Researcher: The target is the transcriptional antiterminator Rof from Pseudomonadota.

Target sequence: MRDYVPLYIPIACVEHERLEFAVLRRQKLSLSLRDESGNVRTLNALPTDVATRDQAEWLTYREDSGEVGVVRLDRIQSAKPA

Starting antibody Fv, numbered sequentially along each chain: VH: QVQLQESGPGLVAPSQSLSITCTVSGFLLDDDTFNWVRQPPGKGLEWLGMIFPEGKTSYNSALKSRLSISKDNSKSQVFLKMNSLHTDDTARYYCARDDGIGLGYWGQGTTVTVSS VL: DIVLTQSPASLSASVGETVTITCRASGNVAFYLAWYQQKQGKSPQLLVYYADNLADGVPSRFSGSGSGTQYSLKINSLQPDDFGSYYCQHRGLVSTFGGGTKLEIK

Co-folded model of the target and the binder:
């Protein structure tokens, strides 16, 4: 029996394009992010990159504190202009 | 105070090229996205393209083969070039700054007439 | 590219009336829709961003709404200063404008 690992299910193409657009225009976002427990937190951050790796798609972002975060795109509940 | 001012040739013959300069003050050009929009007389707005802070560009698909957008951050200028002009390219040409939410700052526009 | 169809293309209304202008997109624009006002002889001005947020300085009698492919701009208690043309815009890697709506005051 082959080991089955839950895979990232890609988000809609229009949502992926919105994040790329924000990166390209250096747009700060208000991000609502869902953690592993299903809890949602909101933060303001500058998206800096969207990348595919490890069979998933990821957003890299920088908070005003200078802290860098990375989130899988399907864990972003909303991304609005900040 | 943010200001954008377009400067262009006024009258251009068909088949020639159009060059328009947008001079920007009040903002750092290298942190903003700038758009070009035109409006033929008595008609609606038509998006032409934009240039991102890092210098990448995107264009209206129907016009892409004739358009080139560039900028010079040291002069605070954004440039539009359009080749192979037709009389249908007669319009008022605007530059506009995307302030992260939309096109919040517009120049007054410059009229370009394409006529023999 | 997304095609935006505005309705109506023109309308006449009296001061004090409420009007609604619609914008239909050929595909889901996911709230990435803005509204602009252009008074005759002037540059466009941003009214609404992200479908339902008023730009700074825009009177509260303006409101935007919608989702998916269907969006509206509503102007309550129409004032003489409100006449002109209105455009919706989809903001994306390729941007598009609607065809415009000319609002004339009777």
């Amino acid at each position: 029996m082959r080991d089955y690992v839950p895979l990232y299910i890609p988000i809609a193409c229009v949502e992926h394009e919105r994040l790329e657009f924000a990166v390209l225009r250096r747009q700060k976002l208000s991000l609502s992010l869902r953690d592993e427990s299903g809890n949602v937190r909101t933060l303001n951050a500058l998206p800096t990159d969207v990348a595919t790796r490890d069979q998933a798609e990821w957003l890299t972002y920088r908070e005003d504190s200078g802290e860098v975060g990375v989130v899988r795109l399907d864990r972003i509940q909303s991304a609005k202009p900040a | 105070q943010v200001q954008l001012q377009e400067s262009g040739p006024g009258l251009v013959a068909p088949s020639q090229s159009l060059s328009i300069t947008c001079t920007v003050s009040g903002f750092l050009l290298d942190d903003d996205t700038f758009n070009w929009v035109r409006q033929p007389p008595g008609k609606g707005l038509e998006w032409l393209g934009m240039i991102f802070p890092e210098g990448k560009t995107s264009y209206n698909s129907a016009l892409k083969s004739r358009l080139s957008i560039s900028k010079d951050n040291s002069k605070s200028q954004v440039f539009l070039k359009m080749n192979s002009l037709h009389t249908d390219d007669t319009a008022r040409y605007y530059c506009a700054r995307d302030d992260g939410i939309g096109l919040g700052y517009w120049g007054q526009g410059t009229t370009v007439t394409v006529s023999s | 590219d997304i095609v935006l169809t505005q309705s109506p293309a023109s309308l006449s209304a009296s001061v004090g009336e409420t009007v609604t202008i619609t914008c239909r997109a050929s595909g889901n624009v996911a709230f990435y829709l803005a509204w602009y006002q252009q008074k005759q002889g002037k540059s466009p001005q941003l009214l609404v961003y992200y479908a339902d947020n008023l730009a700074d300085g825009v009177p509260s009698r303006f409101s935007g709404s919608g989702s998916g492919t269907q969006y509206s701009l509503k102007i309550n208690s129409l004032q003489p200063d409100d006449f002109g043309s209105y455009y919706c815009q989809h903001r994306g890697l390729v941007s598009t404008f609607g065809g415009g709506t000319k609002l004339e005051i009777k």

Modeller: The structures are computed models, and every binding outcome is a prediction drawn from them, not a measurement.

Researcher: The first step is heavy p.Met50Phe, in CDR-H2, where methionine rests against the target's Phe21. What happens?

Modeller: It ranks far lower, so the starting design remains the baseline. No reliable binding arrangement emerges. A rigid ring may not fit where the flexible methionine does.

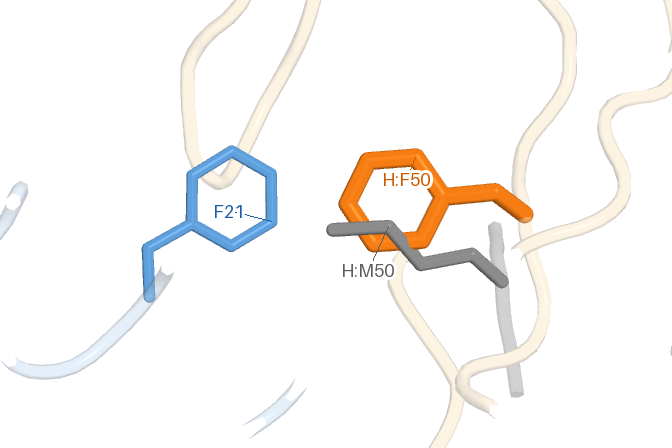
Heavy p.Met50Phe beside target Phe21, with the old side chain in gray, the new in orange and target residues in blue. Only one of the repeated predictions is pictured each time, with dashes for its possible hydrogen bonds; the text follows the consensus of the predictions, so the two can differ.

Researcher: What about heavy p.Gly100Leu, in CDR-H3? Glycine only grazes the target's Arg25, Gln27 and Pro81.

Modeller: This is predicted to bind more tightly and becomes the baseline. Leucine lies against Arg25 and Gln27, probably filling space that glycine leaves empty. Heavy Asp98 also gains a salt bridge to Arg25, while heavy Pro53 loses its packing with Arg25 and light Tyr50 with target Lys80.

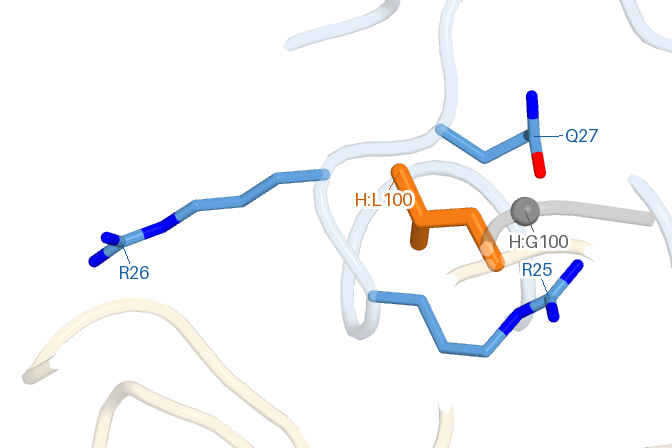
Heavy p.Gly100Leu with target Arg25, Arg26 and Gln27.

Researcher: Next is heavy p.Leu100Val + light p.Ala30Trp + light p.Leu93Arg. Leu100 meets the target's Arg25 and Gln27, Ala30 brushes its Arg18, and Leu93, in CDR-L3, sits against its Glu17, Glu20 and Phe21.

Modeller: The combination ranks far lower and is dropped. The complex is too uncertain to read contacts from, and no single mutation can be blamed.

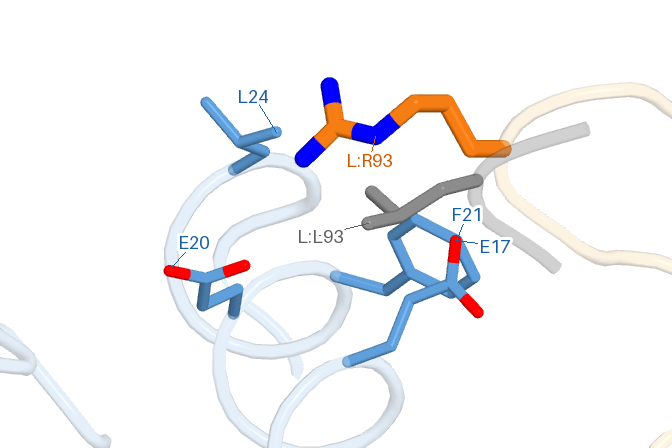
Light p.Leu93Arg with target Glu17, Glu20, Phe21 and Leu24.

Researcher: And light p.Leu93Lys alone, replacing the leucine that touches those glutamates and Phe21?

Modeller: Predicted binding is much weaker, so leucine stays. Lysine forms a salt bridge with the target's Glu20 and contacts Phe21 and Leu24. The ion pair apparently cannot make up for losing a branched, nonpolar side chain beside Phe21.

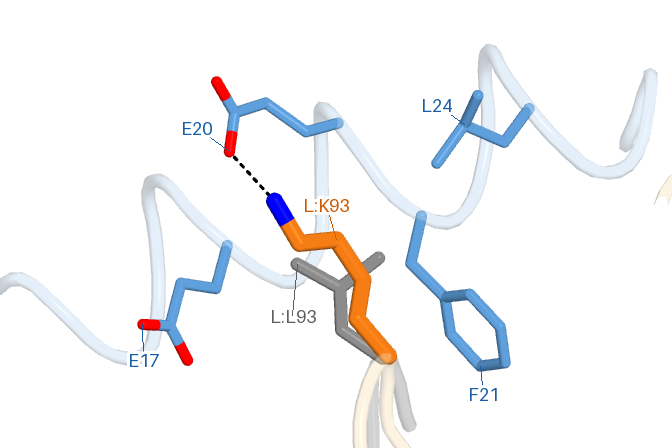
Light p.Leu93Lys with target Glu17, Glu20, Phe21 and Leu24.

Researcher: How does heavy p.Pro53Phe fare? This CDR-H2 proline leans on the target's Arg26.

Modeller: It ranks lower, and proline is kept. Phenylalanine still reaches Arg26, so the contacts don't explain the drop. Proline's restricted backbone may help shape the loop.

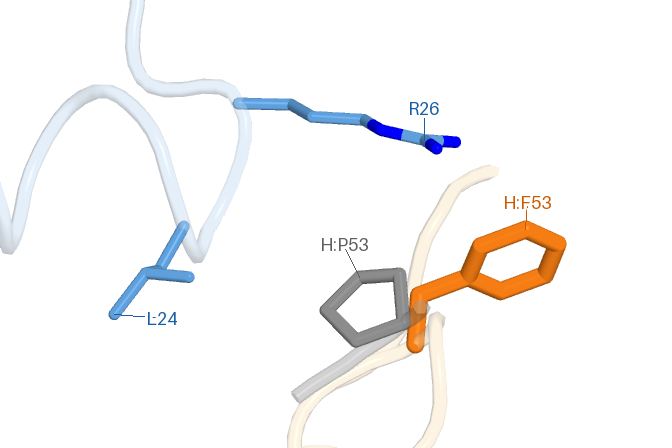
Heavy p.Pro53Phe with target Leu24 and Arg26.

Researcher: Take heavy p.Asp98Glu + light p.Gly92Val + light p.Leu93Trp. Asp98 pairs with the target's Arg25, Gly92 skims Phe21, and Leu93 covers Glu17, Glu20 and Phe21.

Modeller: Together they rank far below the baseline and are discarded. The model finds no dependable placement. Every side chain grows, so crowding is plausible, though its source is unclear.

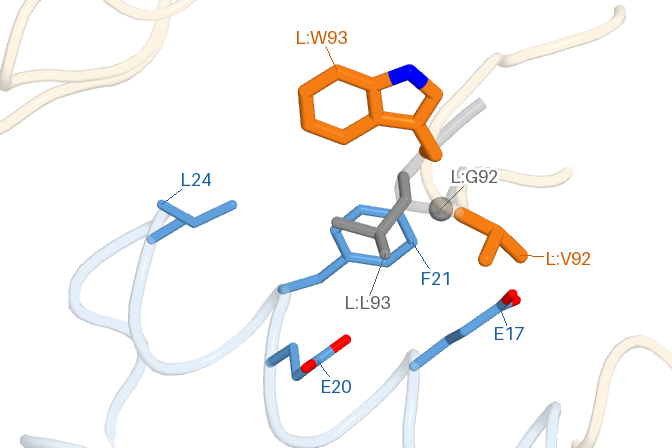
Light p.Leu93Trp + light p.Gly92Val with target Glu17, Glu20, Phe21 and Leu24.

Researcher: What does heavy p.Lys56Thr do? The lysine, in CDR-H2, has only a glancing contact with the target's Leu24.

Modeller: Weaker binding is predicted, so lysine remains. Threonine actually sits more closely against Leu24, which leaves the decline unexplained.

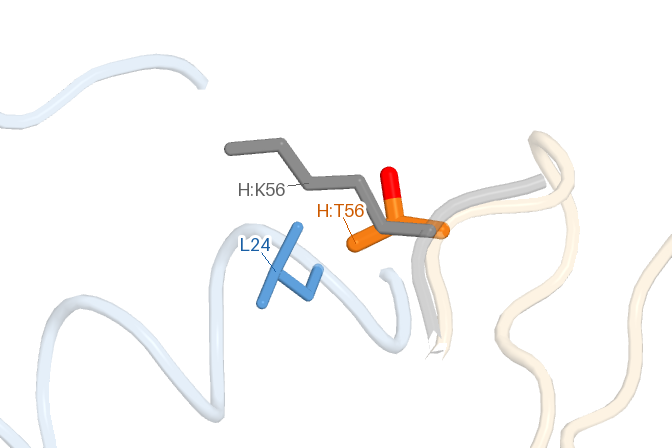
Heavy p.Lys56Thr with target Leu24.

Researcher: Now heavy p.Leu100Glu + light p.Tyr32Leu + light p.Leu93Arg. The old residues lie against the target's Arg25 and Gln27, its Arg18, and its Glu17, Glu20 and Phe21, respectively.

Modeller: This set ranks much lower and is not kept. No trustworthy complex results. Charging both leucines while removing an aromatic ring may sacrifice too much packing, but the effects cannot be separated.

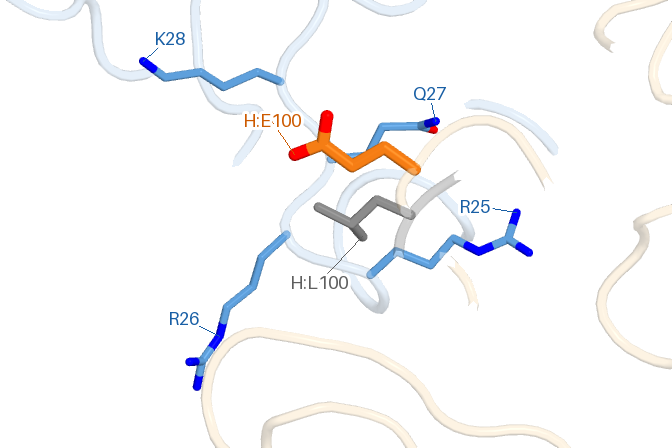
Heavy p.Leu100Glu with target Arg25, Arg26, Gln27 and Lys28.

Researcher: What of light p.Gly92Ala, where the CDR-L3 glycine hardly reaches the target's Phe21?

Modeller: It ranks higher and joins the baseline. Alanine's contact with Phe21 is just as faint, so the gain may come from a less flexible loop.

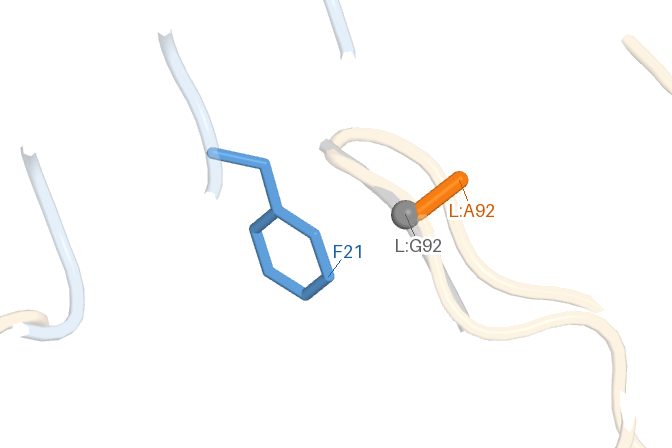
Light p.Gly92Ala with target Phe21.

Researcher: Consider light p.Ala30Trp by itself. This CDR-L1 alanine brushes the target's Arg18.

Modeller: The design is predicted to bind far more weakly, and alanine stays. Tryptophan settles against Arg18, and light Val29 gains a backbone hydrogen bond to that arginine. Those contacts look favorable, so any cost, perhaps in accommodating the large ring, lies elsewhere.

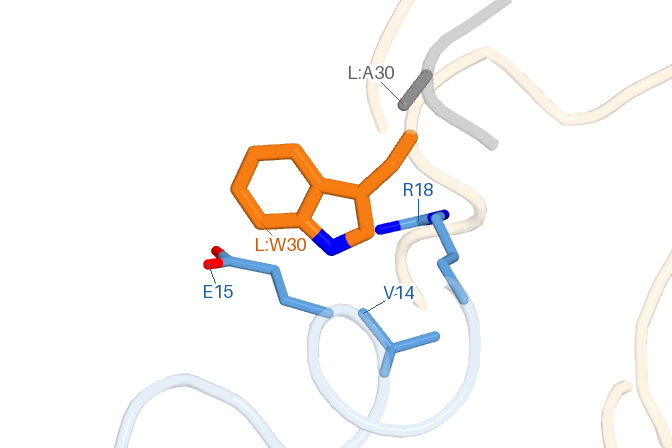
Light p.Ala30Trp with target Val14, Glu15 and Arg18.

Researcher: Next door is light p.Val29Ile. Valine also just grazes the target's Arg18.

Modeller: The ranking is about level, so the baseline keeps valine. Isoleucine is similarly nonpolar and branched, and makes equally little contact.

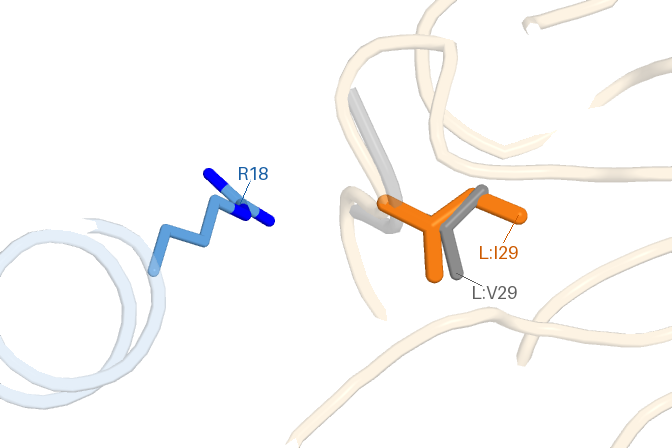
Light p.Val29Ile with target Arg18.

Researcher: How about heavy p.Glu54Asn, in CDR-H2? Glutamate has a salt bridge with the target's Arg26.

Modeller: Predicted binding hardly changes, and glutamate is retained. Asparagine loses the bridge and only skims Leu24 and Arg26. That ion pair seems to add little, perhaps because heavy Asp31 also pairs with Arg26.

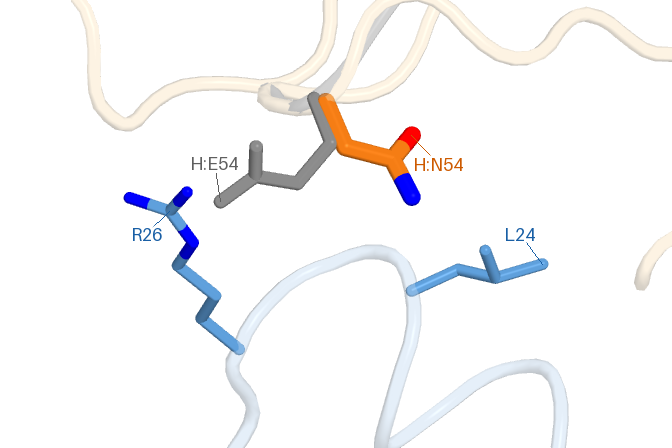
Heavy p.Glu54Asn with target Leu24 and Arg26.

Researcher: And heavy p.Asp30Glu? This CDR-H1 aspartate makes a backbone hydrogen bond with the target's Arg26.

Modeller: It ranks about the same and is not adopted. Glutamate keeps the charge but has only marginal contact with Arg26, suggesting that the hydrogen bond is dispensable.

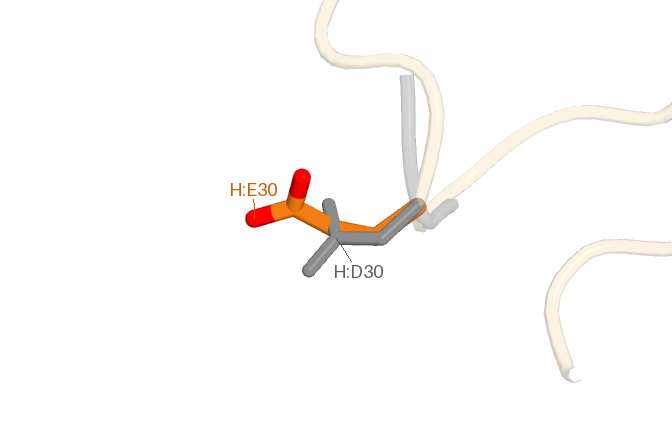
Heavy p.Asp30Glu, with no target residue near enough to be drawn.

Researcher: What follows from heavy p.Phe52Ile? The CDR-H2 ring lies against the target's Phe21, Leu24 and Arg25.

Modeller: The ranking falls steeply, so phenylalanine stays. The antibody has no convincing placement on Rof. Isoleucine is hydrophobic too, but probably lacks the broad, flat face needed to span this helical patch.

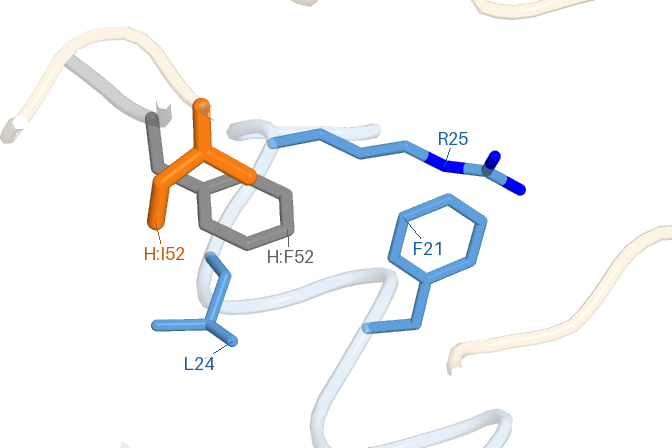
Heavy p.Phe52Ile with target Phe21, Leu24 and Arg25.

Researcher: Then there is light p.Val29Thr, again at the valine that grazes the target's Arg18.

Modeller: It is predicted to bind more weakly and is set aside. Threonine makes a backbone hydrogen bond with Arg18, and light Ala30 closes on the same residue. Since isoleucine is tolerated, this position may need a nonpolar side chain to support its own loop.

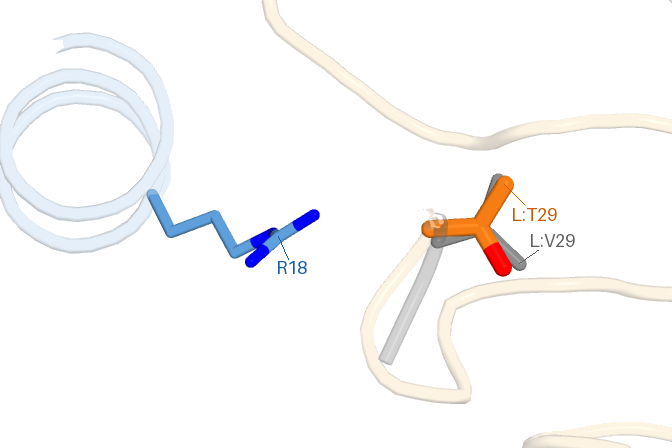
Light p.Val29Thr with target Arg18.

Researcher: What about light p.Val29Ile + light p.Arg91Val + light p.Val94Lys? Val29 skims the target's Arg18. In CDR-L3, Arg91 sits near the target's similarly positive Arg25, and Val94 has no lasting contact.

Modeller: The result ranks higher, and all three enter the baseline. Val91 nestles against the target's Phe21, Ile29 still only skims Arg18, and Lys94 makes no stable contact. Trading repulsion for nonpolar packing at 91 is a plausible reason, but that mutation is not isolated.

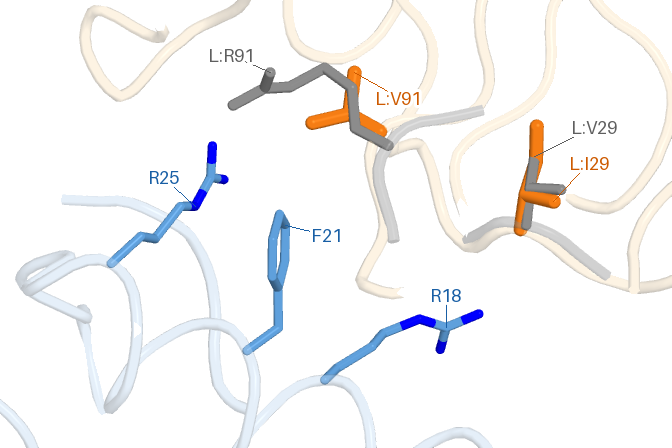
Light p.Arg91Val + light p.Val29Ile with target Arg18, Phe21 and Arg25.

Researcher: And light p.Ala92Val, where alanine lightly touches the target's Phe21?

Modeller: That ranks lower, so alanine remains. Valine reaches the target's Glu17, but light Asn28 loses a backbone hydrogen bond to target Arg18, and light Tyr32 comes away from target Pro81. There seems to be room for a methyl group, while a branched side chain may shift the light chain's fit.

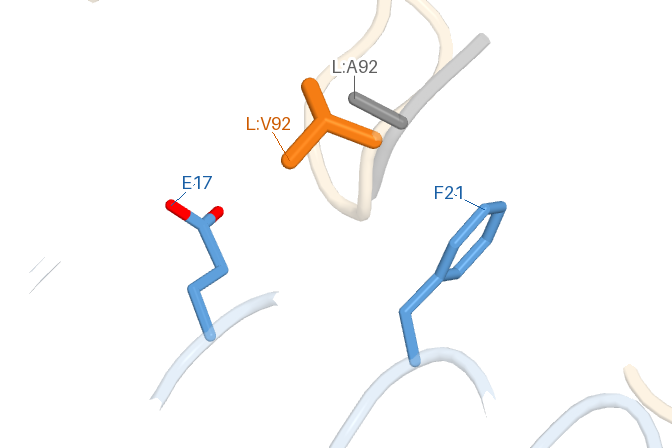
Light p.Ala92Val with target Glu17 and Phe21.

Researcher: Which design is best overall?

Modeller: The one carrying heavy p.Gly100Leu + light p.Val29Ile + light p.Arg91Val + light p.Gly92Ala + light p.Val94Lys. It ranks far higher than the start, and its interface is modelled with confidence.

Final sequence: VH: QVQLQESGPGLVAPSQSLSITCTVSGFLLDDDTFNWVRQPPGKGLEWLGMIFPEGKTSYNSALKSRLSISKDNSKSQVFLKMNSLHTDDTARYYCARDDLIGLGYWGQGTTVTVSS VL: DIVLTQSPASLSASVGETVTITCRASGNIAFYLAWYQQKQGKSPQLLVYYADNLADGVPSRFSGSGSGTQYSLKINSLQPDDFGSYYCQHVALKSTFGGGTKLEIK

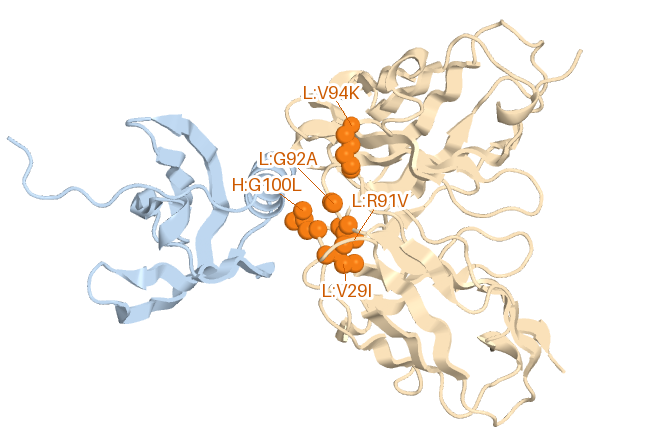
The whole final complex, with Rof in pale blue, the antibody in pale orange and side chains that differ from the start as orange spheres.

Researcher: So what does Rof want from a binder?

Modeller: The predictions favor nonpolar cover around its helical Phe21, from flexible heavy Met50, aromatic heavy Phe52 and aliphatic light Val91 and Leu93. Its Arg25 suits heavy Leu100 alongside and acidic heavy Asp98 as a partner. Its Arg26 meets heavy Pro53 and Asp31, while heavy Glu54's charge appears optional. Light Tyr32 lies against the target's Arg18 and Pro81, and light Tyr50 against Pro81.

They also favor keeping heavy Lys56, alanine at light 92 and a nonpolar residue at light 29. They weigh against large rings at heavy 50, heavy 53 and light 30, losing the ring at heavy 52, lysine at light 93, and possibly positive charge near the target's Arg25. An added salt bridge or hydrogen bond does not by itself mean tighter predicted binding.